Researcher: The target is a RimJ/RimL family N-acetyltransferase from Sphingobium, and the starting design is a 64-residue minibinder.

Target sequence: MFARTERLLLRPGWAEDAPALHRAWSDEAIARALPGHLAAATREDALRFLTRERGALSPWFLLFARTGGAPRLVGGCGIDGGSPGGLGGRPELAFWIARPFWGLGFATEAAGAVVRMARAAGIGPLVARPAAGNGAAGNVLRKIGFRSTGRRDGAAGSGAIAHMLFEDSGAAPVPVDSSHELYMDRAPIAA

Starting binder sequence: MSKQELIDDVNILLTKKLREKFGERLKKMTPEQVEKLDKAYDEKMSNDEITKGSLVDSIEKVLS

The two are predicted to dock like this:
Amino acid sequence: MFARTERLLLRPGWAEDAPALHRAWSDEAIARALPGHLAAATREDALRFLTRERGALSPWFLLFARTGGAPRLVGGCGIDGGSPGGLGGRPELAFWIARPFWGLGFATEAAGAVVRMARAAGIGPLVARPAAGNGAAGNVLRKIGFRSTGRRDGAAGSGAIAHMLFEDSGAAPVPVDSSHELYMDRAPIAA
Amino acid sequence: MSKQELIDDVNILLTKKLREKFGERLKKMTPEQVEKLDKAYDEKMSNDEITKGSLVDSIEKVLS
């Protein structure tokens, strides 16, 4: 399924996207912010991600700018209904934006559209798990109606990254001043 | 939207193989064909009903 926003076209990824996806994932800030299996560094890993089968409750999109000329990959956004532990887990929103497009509101625009589509399809209630220190990702989540639960989900011994659990509360989006954390305006992650 | 804007959107949504299949025919669309494809594209996008298959079907119908 495809979708359109003001500035983006959202479509499933295809095998031909592997070089661009791999290049975006090779950025060190993005790689550190992604879950380990999404942070795999090879083109073959990108190809495997793009070609794996996905259920109707786990839609995933690549985000492309609608400006004229050659297509430009802006990022990715989707729902992982099976992560971790398969069908029993709560559906989890994830997103990332390629570095050239940070600070332009694209994560909010894309994730807002994906959350709207998920609600219309009966997918939910959604959660998100940004890294605990990622204020930019937290701001995106608040803007699209998620709220922090106050619970942390620490990495089990390895990796040493704590995550903050957010839930789609159904509350009206809260205006958040994205300029207050300019240093933190990096690739937003919600896994 | 203009013919070129429509073609640019469509090319984002087509695989390379499909862009090669339709490319010259899309460039040669008459104004009537552009209007028909634009209308079908906008309707499907507004209803969240567009897929690769439904887009291809619309292109083939307009170009036939």
């Amino acid at each position: 399924m495809f979708a359109r926003t003001e500035r983006l076209l959202l479509r499933p990824g295809w095998a031909e996207d592997a070089p661009a996806l791999h290049r975006a994932w090779s950025d060190e800030a993005i790689a550190r912010a992604l879950p380990g299996h999404l942070a795999a560094a090879t083109r073959e890993d990108a190809l495997r991600f793009l070609t794996r089968e996905r259920g109707a409750l786990s839609p995933w999109f690549l985000l492309f700018a609608r400006t004229g000329g050659a297509p430009r990959l802006v990022g990715g956004c989707g729902i992982d209904g099976g992560s971790p532990g398969g069908l029993g887990g709560r559906p989890e929103l994830a997103f990332w934006i390629a570095r050239p497009f940070w600070g332009l509101g694209f994560a909010t625009e894309a994730a807002g559209a994906v959350v709207r589509m998920a609600r219309a399809a009966g997918i939910g209630p959604l959660v998100a798990r940004p890294a605990a220190g990622n204020g930019a990702a937290g701001n995106v989540l608040r803007k699209i109606g998620f709220r922090s639960t106050g619970r942390r989900d620490g990495a089990a011994g390895s990796g040493a990254i704590a995550h903050m659990l957010f839930e789609d509360s159904g509350a009206a989006p809260v205006p958040v001043d994205s300029s207050h954390e300019l240093y933190m305006d990096r690739a937003p992650i919600a896994a | 939207m203009s013919k070129q804007e429509l073609i640019d959107d469509v090319n984002i949504l087509l695989t390379k193989k499909l862009r090669e299949k339709f490319g010259e025919r899309l460039k040669k669309m008459t104004p009537e064909q552009v209007e028909k494809l634009d209308k079908a594209y906008d309707e499907k996008m507004s209803n969240d009903e567009i897929t690769k298959g439904s887009l291809v079907d619309s292109i083939e119908k307009v170009l036939s």

Where does the binder sit?

Modeller: On a patch of strands and loops, where the target's Phe2, Leu9, Trp14, Phe64 and Pro71 offer nonpolar surface among the charged Arg4, Arg11, Glu16 and Arg66. All the structures and binding effects here come from computation, not measurement.

Researcher: The first design changes the binder's arginine 19 to asparagine and leucine 55 to tyrosine. What happens?

Modeller: Arg19, in helix 2, forms a salt bridge with target Glu16, while Leu55, in helix 4, grazes target Phe2. This design is predicted to bind far more weakly than the start. It has no reliable placement on the target. Asparagine cannot keep the charge pairing and tyrosine may be too bulky, so either could be responsible.

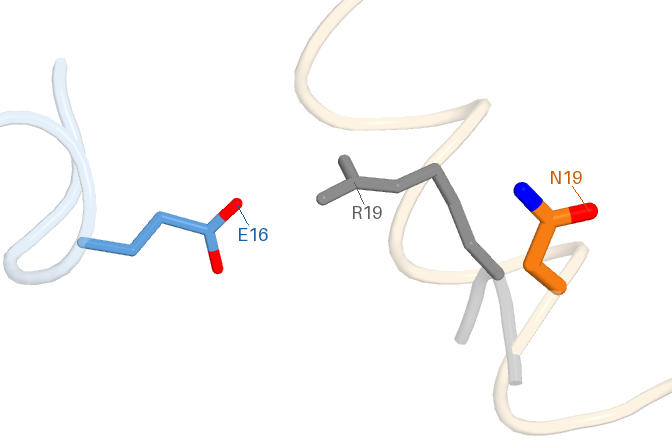
Arginine 19 to asparagine, overlaid on the earlier pose, with the old side chain gray, the new one orange and target Glu16 blue. Each close-up shows one of several predicted models, with close polar atoms joined by dashes; a bond that most other predictions lack is treated as absent in the text.

Researcher: What about leucine 13 to asparagine with aspartate 42 to tryptophan?

Modeller: Leu13, in helix 1, rests against target Phe2, Leu9 and Arg11, and Asp42, in helix 3, pairs with target Arg4. The modelled interface deteriorates sharply from the start, leaving no dependable pose. Giving up a hydrophobic contact and a salt bridge together is the likely cause.

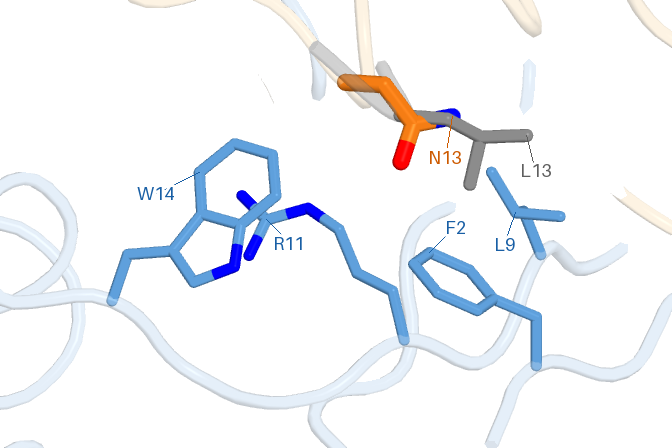
Leucine 13 to asparagine, with target Phe2, Leu9, Arg11 and Trp14.

Researcher: And aspartate 9 to tyrosine with leucine 13 to isoleucine?

Modeller: Asp9, in helix 1, touches target Leu9, as Leu13 does, and forms a salt bridge with target Arg66. These edits are expected to hurt the starting design badly. No clear binding arrangement emerges. Tyrosine removes the charge, and beta-branched isoleucine may fit less well than leucine.

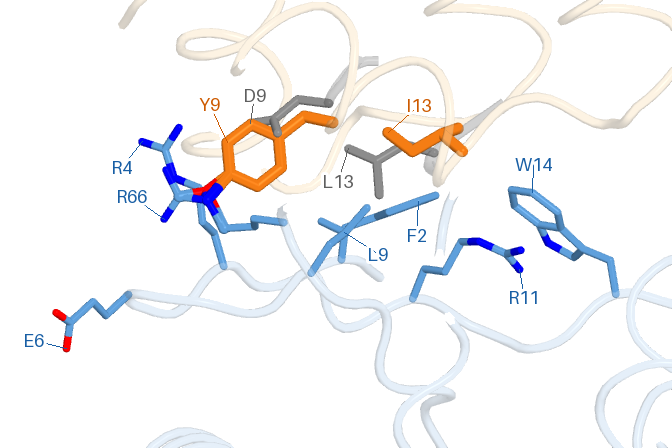
Aspartate 9 to tyrosine and leucine 13 to isoleucine, with target residues including Phe2, Leu9, Arg11 and Arg66.

Researcher: Suppose we change aspartate 9 to leucine and leucine 14 to tyrosine.

Modeller: Asp9 pairs with target Arg66, and the loop residue Leu14 only brushes target Trp14 and Glu16. Predicted binding is much weaker than for the start, and the binder's position is uncertain. Losing the acid is again a plausible cause, though the tyrosine could contribute.

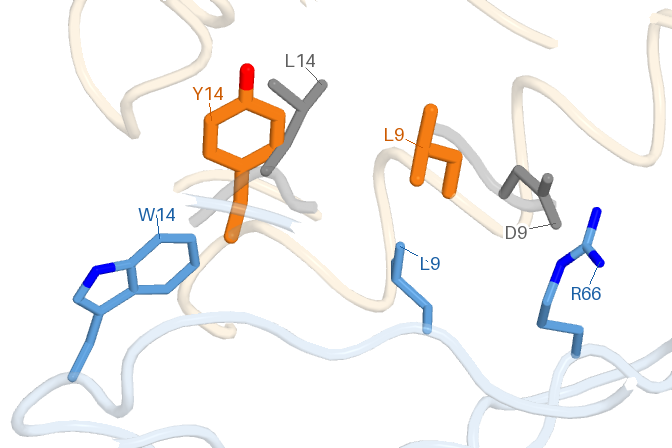
Aspartate 9 to leucine and leucine 14 to tyrosine, with target Leu9, Trp14 and Arg66.

Researcher: What does aspartate 48 to isoleucine do on its own?

Modeller: Asp48 lies in the loop after helix 3 and hardly reaches target Met1. The edit is expected to hurt greatly, so the start remains the running best. There is no trustworthy pose, and so faint an original contact doesn't explain that. Perhaps the loop needs a backbone shape that isoleucine resists.

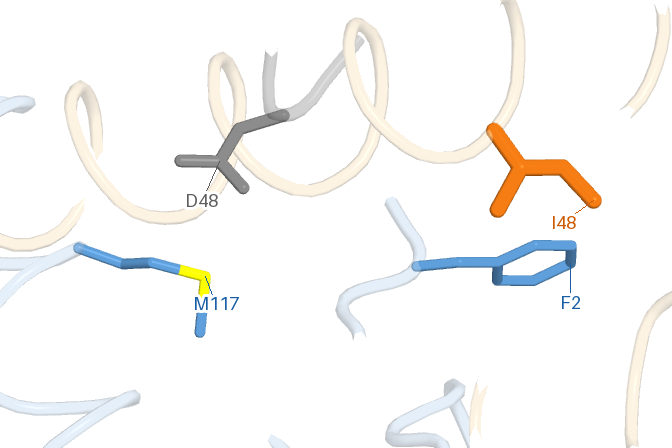
Aspartate 48 to isoleucine, overlaid on the earlier pose, with target Phe2 and Met117.

Researcher: How about methionine 45 to phenylalanine with aspartate 48 to glycine?

Modeller: Met45, in helix 3, lies against target Ala3 and Arg4, and Asp48 has that faint contact with target Met1. The modelled interface improves, making this the running best. Phe45 keeps methionine's partners and adds target Phe2 and Leu9, while Gly48 makes no lasting contact. The binder's Asp8 also gains a hydrogen bond to the backbone of target Gly69. Either broader packing or a freer loop could explain the gain.

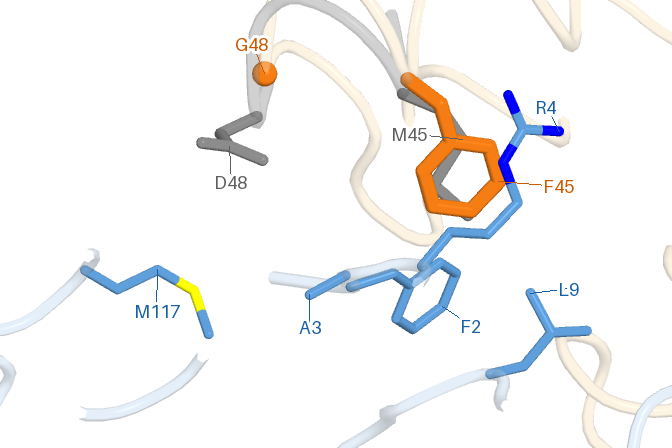
Methionine 45 to phenylalanine and aspartate 48 to glycine, with target Phe2, Ala3, Arg4, Leu9 and Met117.

Researcher: What if we keep Gly48 and return phenylalanine 45 to methionine?

Modeller: The ring covers target Phe2, Ala3, Arg4 and Leu9. Without it, predicted binding is about the same, and the running best keeps Phe45. Methionine reaches only Ala3 and Arg4, and the binder's Asp8 loses its hydrogen bond, so those extra contacts seem to matter little. That points to Gly48 as the source of the earlier gain, possibly by letting the loop turn more easily.

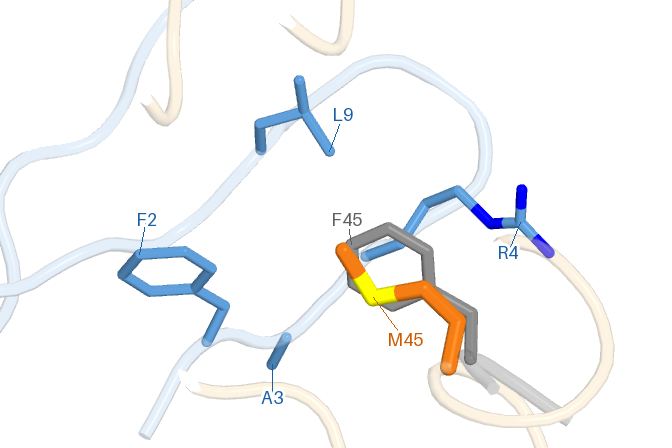
Phenylalanine 45 to methionine, with target Phe2, Ala3, Arg4 and Leu9.

Researcher: What comes of arginine 19 to methionine?

Modeller: Arg19 supplies the salt bridge to target Glu16. This design is predicted to bind far more weakly than the running best. The binder adopts a different pose, with Met19 against target Ala56, which suggests that the charge pair helps set its orientation.

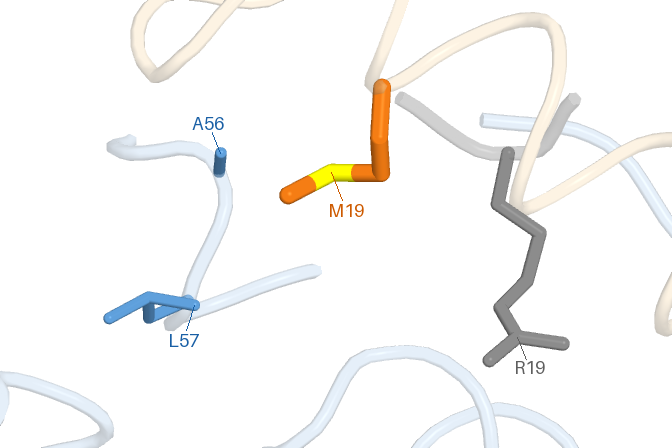
Arginine 19 to methionine, with the old binder overlaid on the new pose beside target Ala56 and Leu57.

Researcher: And aspartate 9 to serine with isoleucine 50 to tryptophan?

Modeller: Asp9 engages target Leu9 and Arg66. Ile50, in a loop, leans on target Phe2, and their backbones share a hydrogen bond. Together the edits are expected to hurt severely. Trp50 retains both interactions, but Ser9 scarcely reaches its partners. The lost salt bridge is the likelier cause, though tryptophan's bulk isn't ruled out.

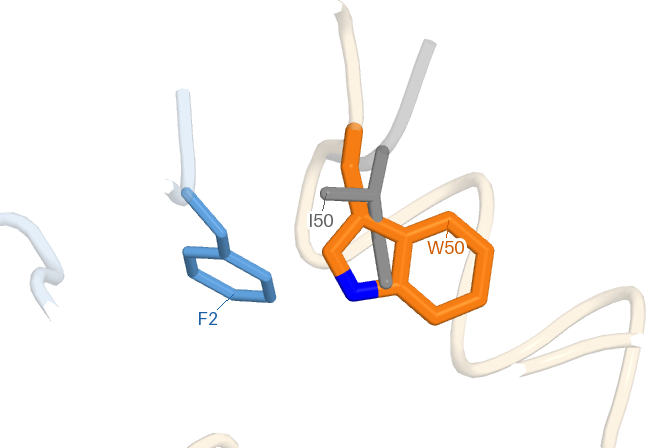
Isoleucine 50 to tryptophan, with target Phe2.

Researcher: How does serine 2 to threonine fare alongside phenylalanine 45 to methionine?

Modeller: Ser2, at the binder's N-terminal end, has no stable target contact, whereas Phe45 spans target Phe2, Ala3, Arg4 and Leu9. Predicted binding is essentially unchanged, and the running best stands. Thr2 stays clear of the target, Met45 keeps all those partners except Leu9, and the binder's Asp8 again loses its hydrogen bond. Either hydrophobic side chain seems adequate at 45.

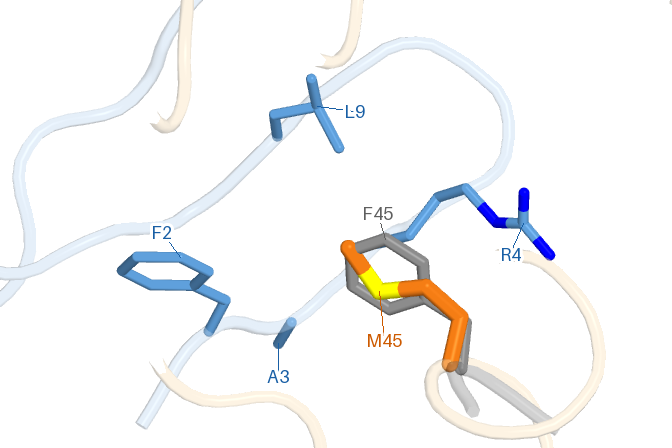
Phenylalanine 45 to methionine, beside target Phe2, Ala3, Arg4 and Leu9.

Researcher: What about aspartate 9 to glutamate with aspartate 38 to serine?

Modeller: Asp9 touches target Leu9 and pairs with Arg66, while Asp38, in helix 3, has no regular partner on the target. This design is predicted to bind more tightly and becomes the running best. Glu9 preserves both interactions and also packs against Arg66, and Ser38 remains out of contact. The longer acid may reach the arginine more comfortably, but the two edits aren't tested separately.

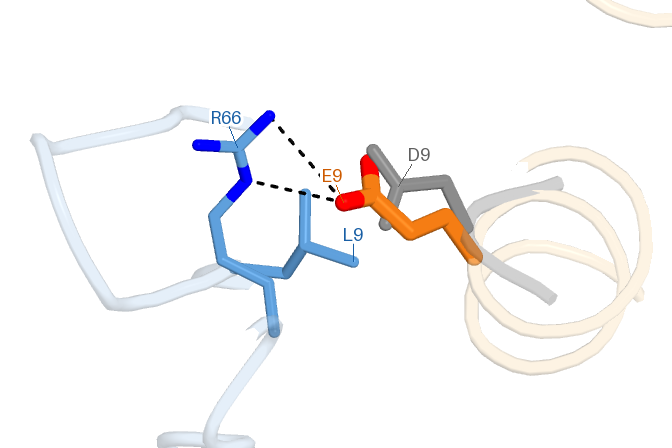
Aspartate 9 to glutamate, with target Leu9 and Arg66.

Researcher: From there, what does isoleucine 50 to glutamine do?

Modeller: Ile50 holds target Phe2 through packing and the backbone hydrogen bond. The edit is expected to help, and Gln50 joins the running best. It makes the same contacts, so they don't explain the gain. An unbranched side chain with a polar tip may simply suit this loop better.

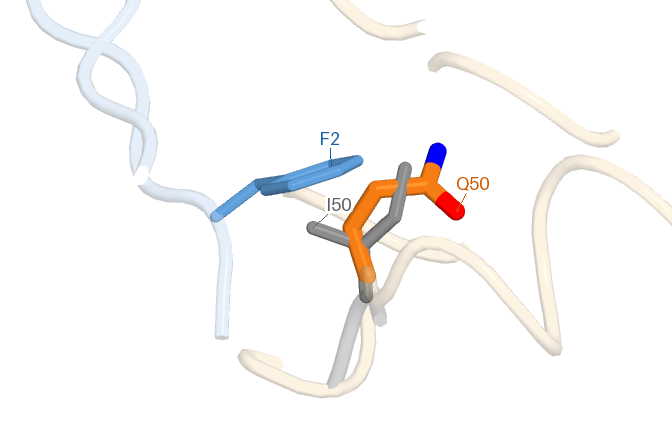
Isoleucine 50 to glutamine, with target Phe2.

Researcher: And leucine 13 to alanine with lysine 52 to leucine?

Modeller: Leu13 sits among target Phe2, Leu9 and Arg11, and Lys52, in helix 4, lies against Phe2. The modelled interface deteriorates greatly. The binder shifts: Ala13 reaches only Phe2, Leu52 meets target Trp14, and Glu9 stops packing against target Leu9. Alanine is probably too small to fill leucine's place, although the edit at 52 may share the blame.

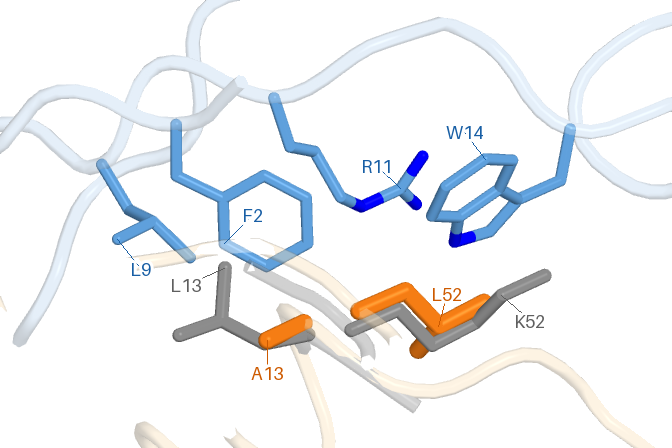
Leucine 13 to alanine and lysine 52 to leucine, with target Phe2, Leu9, Arg11 and Trp14.

Researcher: What happens with just leucine 55 to phenylalanine?

Modeller: Leu55 only skims target Phe2. The design is predicted to bind much more weakly than the running best. Phe55 has the same marginal contact, so the interface offers no explanation. An aromatic ring might disturb the binder's own helix packing, which would also fit the earlier design with tyrosine here.

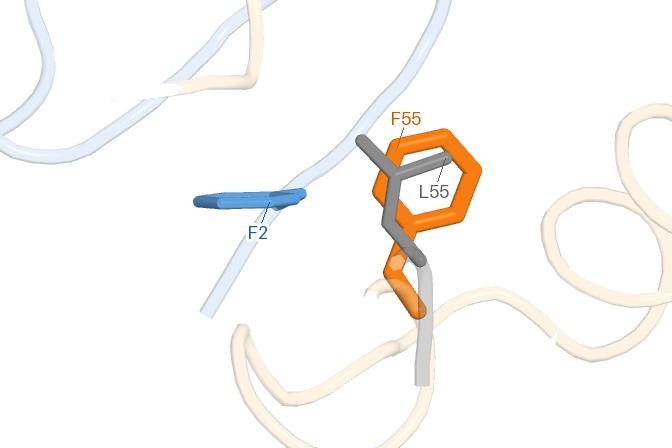
Leucine 55 to phenylalanine, with target Phe2.

Researcher: And leucine 13 to glutamine alone?

Modeller: Leu13 contacts target Phe2, Leu9 and Arg11. Replacing it is expected to hurt heavily, and no convincing pose remains. This edit isolates position 13, where a polar amide probably cannot make up for shedding water against a largely nonpolar surface.

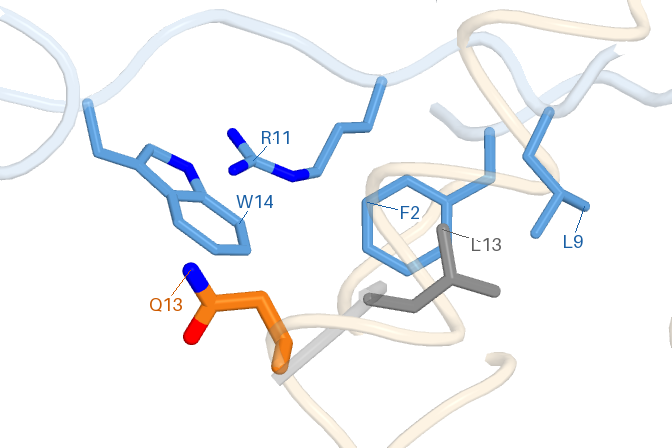
Leucine 13 to glutamine, overlaid on the earlier pose, with target Phe2, Leu9, Arg11 and Trp14.

Researcher: How about phenylalanine 45 to glutamine with lysine 52 to phenylalanine?

Modeller: Both old residues touch target Phe2, and Phe45 also covers target Ala3, Arg4 and Leu9. The modelled interface deteriorates relative to the running best. Gln45 merely grazes Arg4, while Phe52 spreads over target Met1, Phe2, Pro12 and Trp14. The binder's Tyr41 now meets target Arg4, and its Glu49 meets target Met1 and Met117. These additions may fail to offset the hydrophobic packing lost at 45, or Phe52 may carry its own cost.

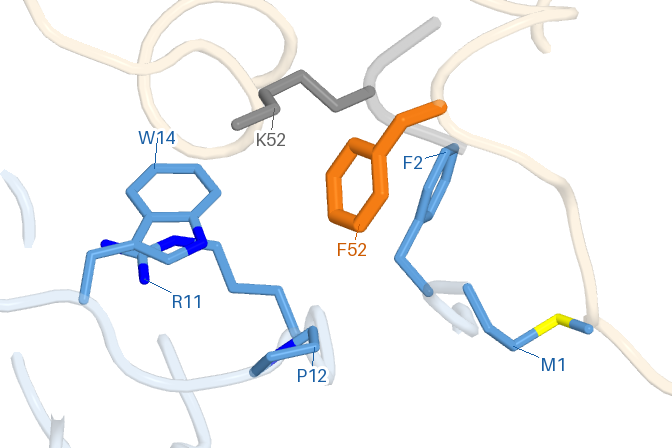
Lysine 52 to phenylalanine, with target Met1, Phe2, Arg11, Pro12 and Trp14.

Researcher: What about threonine 15 to tyrosine with arginine 19 to aspartate?

Modeller: Thr15, in a loop, rests on target Trp14, and Arg19 pairs with target Glu16. Predicted binding is far weaker than for the running best, with no well-defined pose. Asp19 would probably repel Glu16, and the larger tyrosine might crowd Trp14.

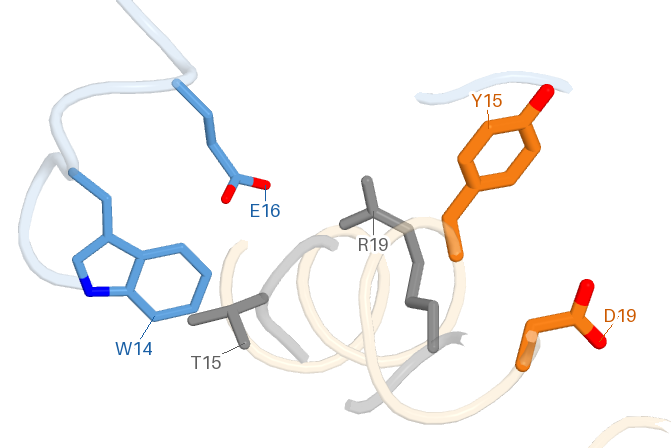
Threonine 15 to tyrosine and arginine 19 to aspartate, overlaid on the earlier pose, with target Trp14 and Glu16.

Researcher: Which design is best overall?

Modeller: The one combining aspartate 9 to glutamate, aspartate 38 to serine, methionine 45 to phenylalanine, aspartate 48 to glycine and isoleucine 50 to glutamine. It is predicted to bind far more tightly than the start, with a confidently modelled interface.

Final binder sequence: MSKQELIDEVNILLTKKLREKFGERLKKMTPEQVEKLSKAYDEKFSNGEQTKGSLVDSIEKVLS

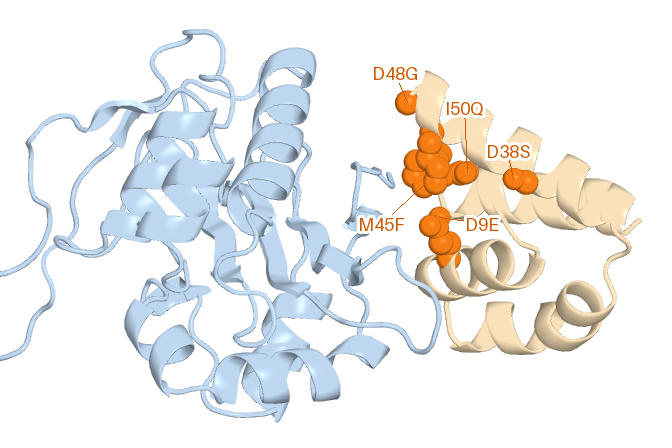
The final complex, with the target pale blue, the binder pale orange and side chains that differ from the start as orange spheres.

Researcher: So what does this target want from a binder?

Modeller: The predictions favor a hydrophobic center flanked by complementary charges. That means leucine at binder position 13 and phenylalanine or methionine at 45, around target Phe2 and Leu9. It also means an acid at 9, possibly best as glutamate, facing target Arg66, and arginine at 19 facing target Glu16. In the binder's loop they favor glycine at 48 and glutamine at 50, whose backbone bonds to target Phe2.

Other modelled contacts are never tested alone: binder Ile12 with target Leu9, Arg11, Phe64 and Pro71, and binder Thr15, Lys16, Asp42 and Lys52 with target Trp14, Glu16, Arg4 and Phe2, respectively.

The predictions argue against losing the charge at 19, a polar residue at 13, isoleucine at 48 and an aromatic ring at 55. Less directly, paired edits count against an uncharged residue at 9, a small one at 13 and a polar one at 45.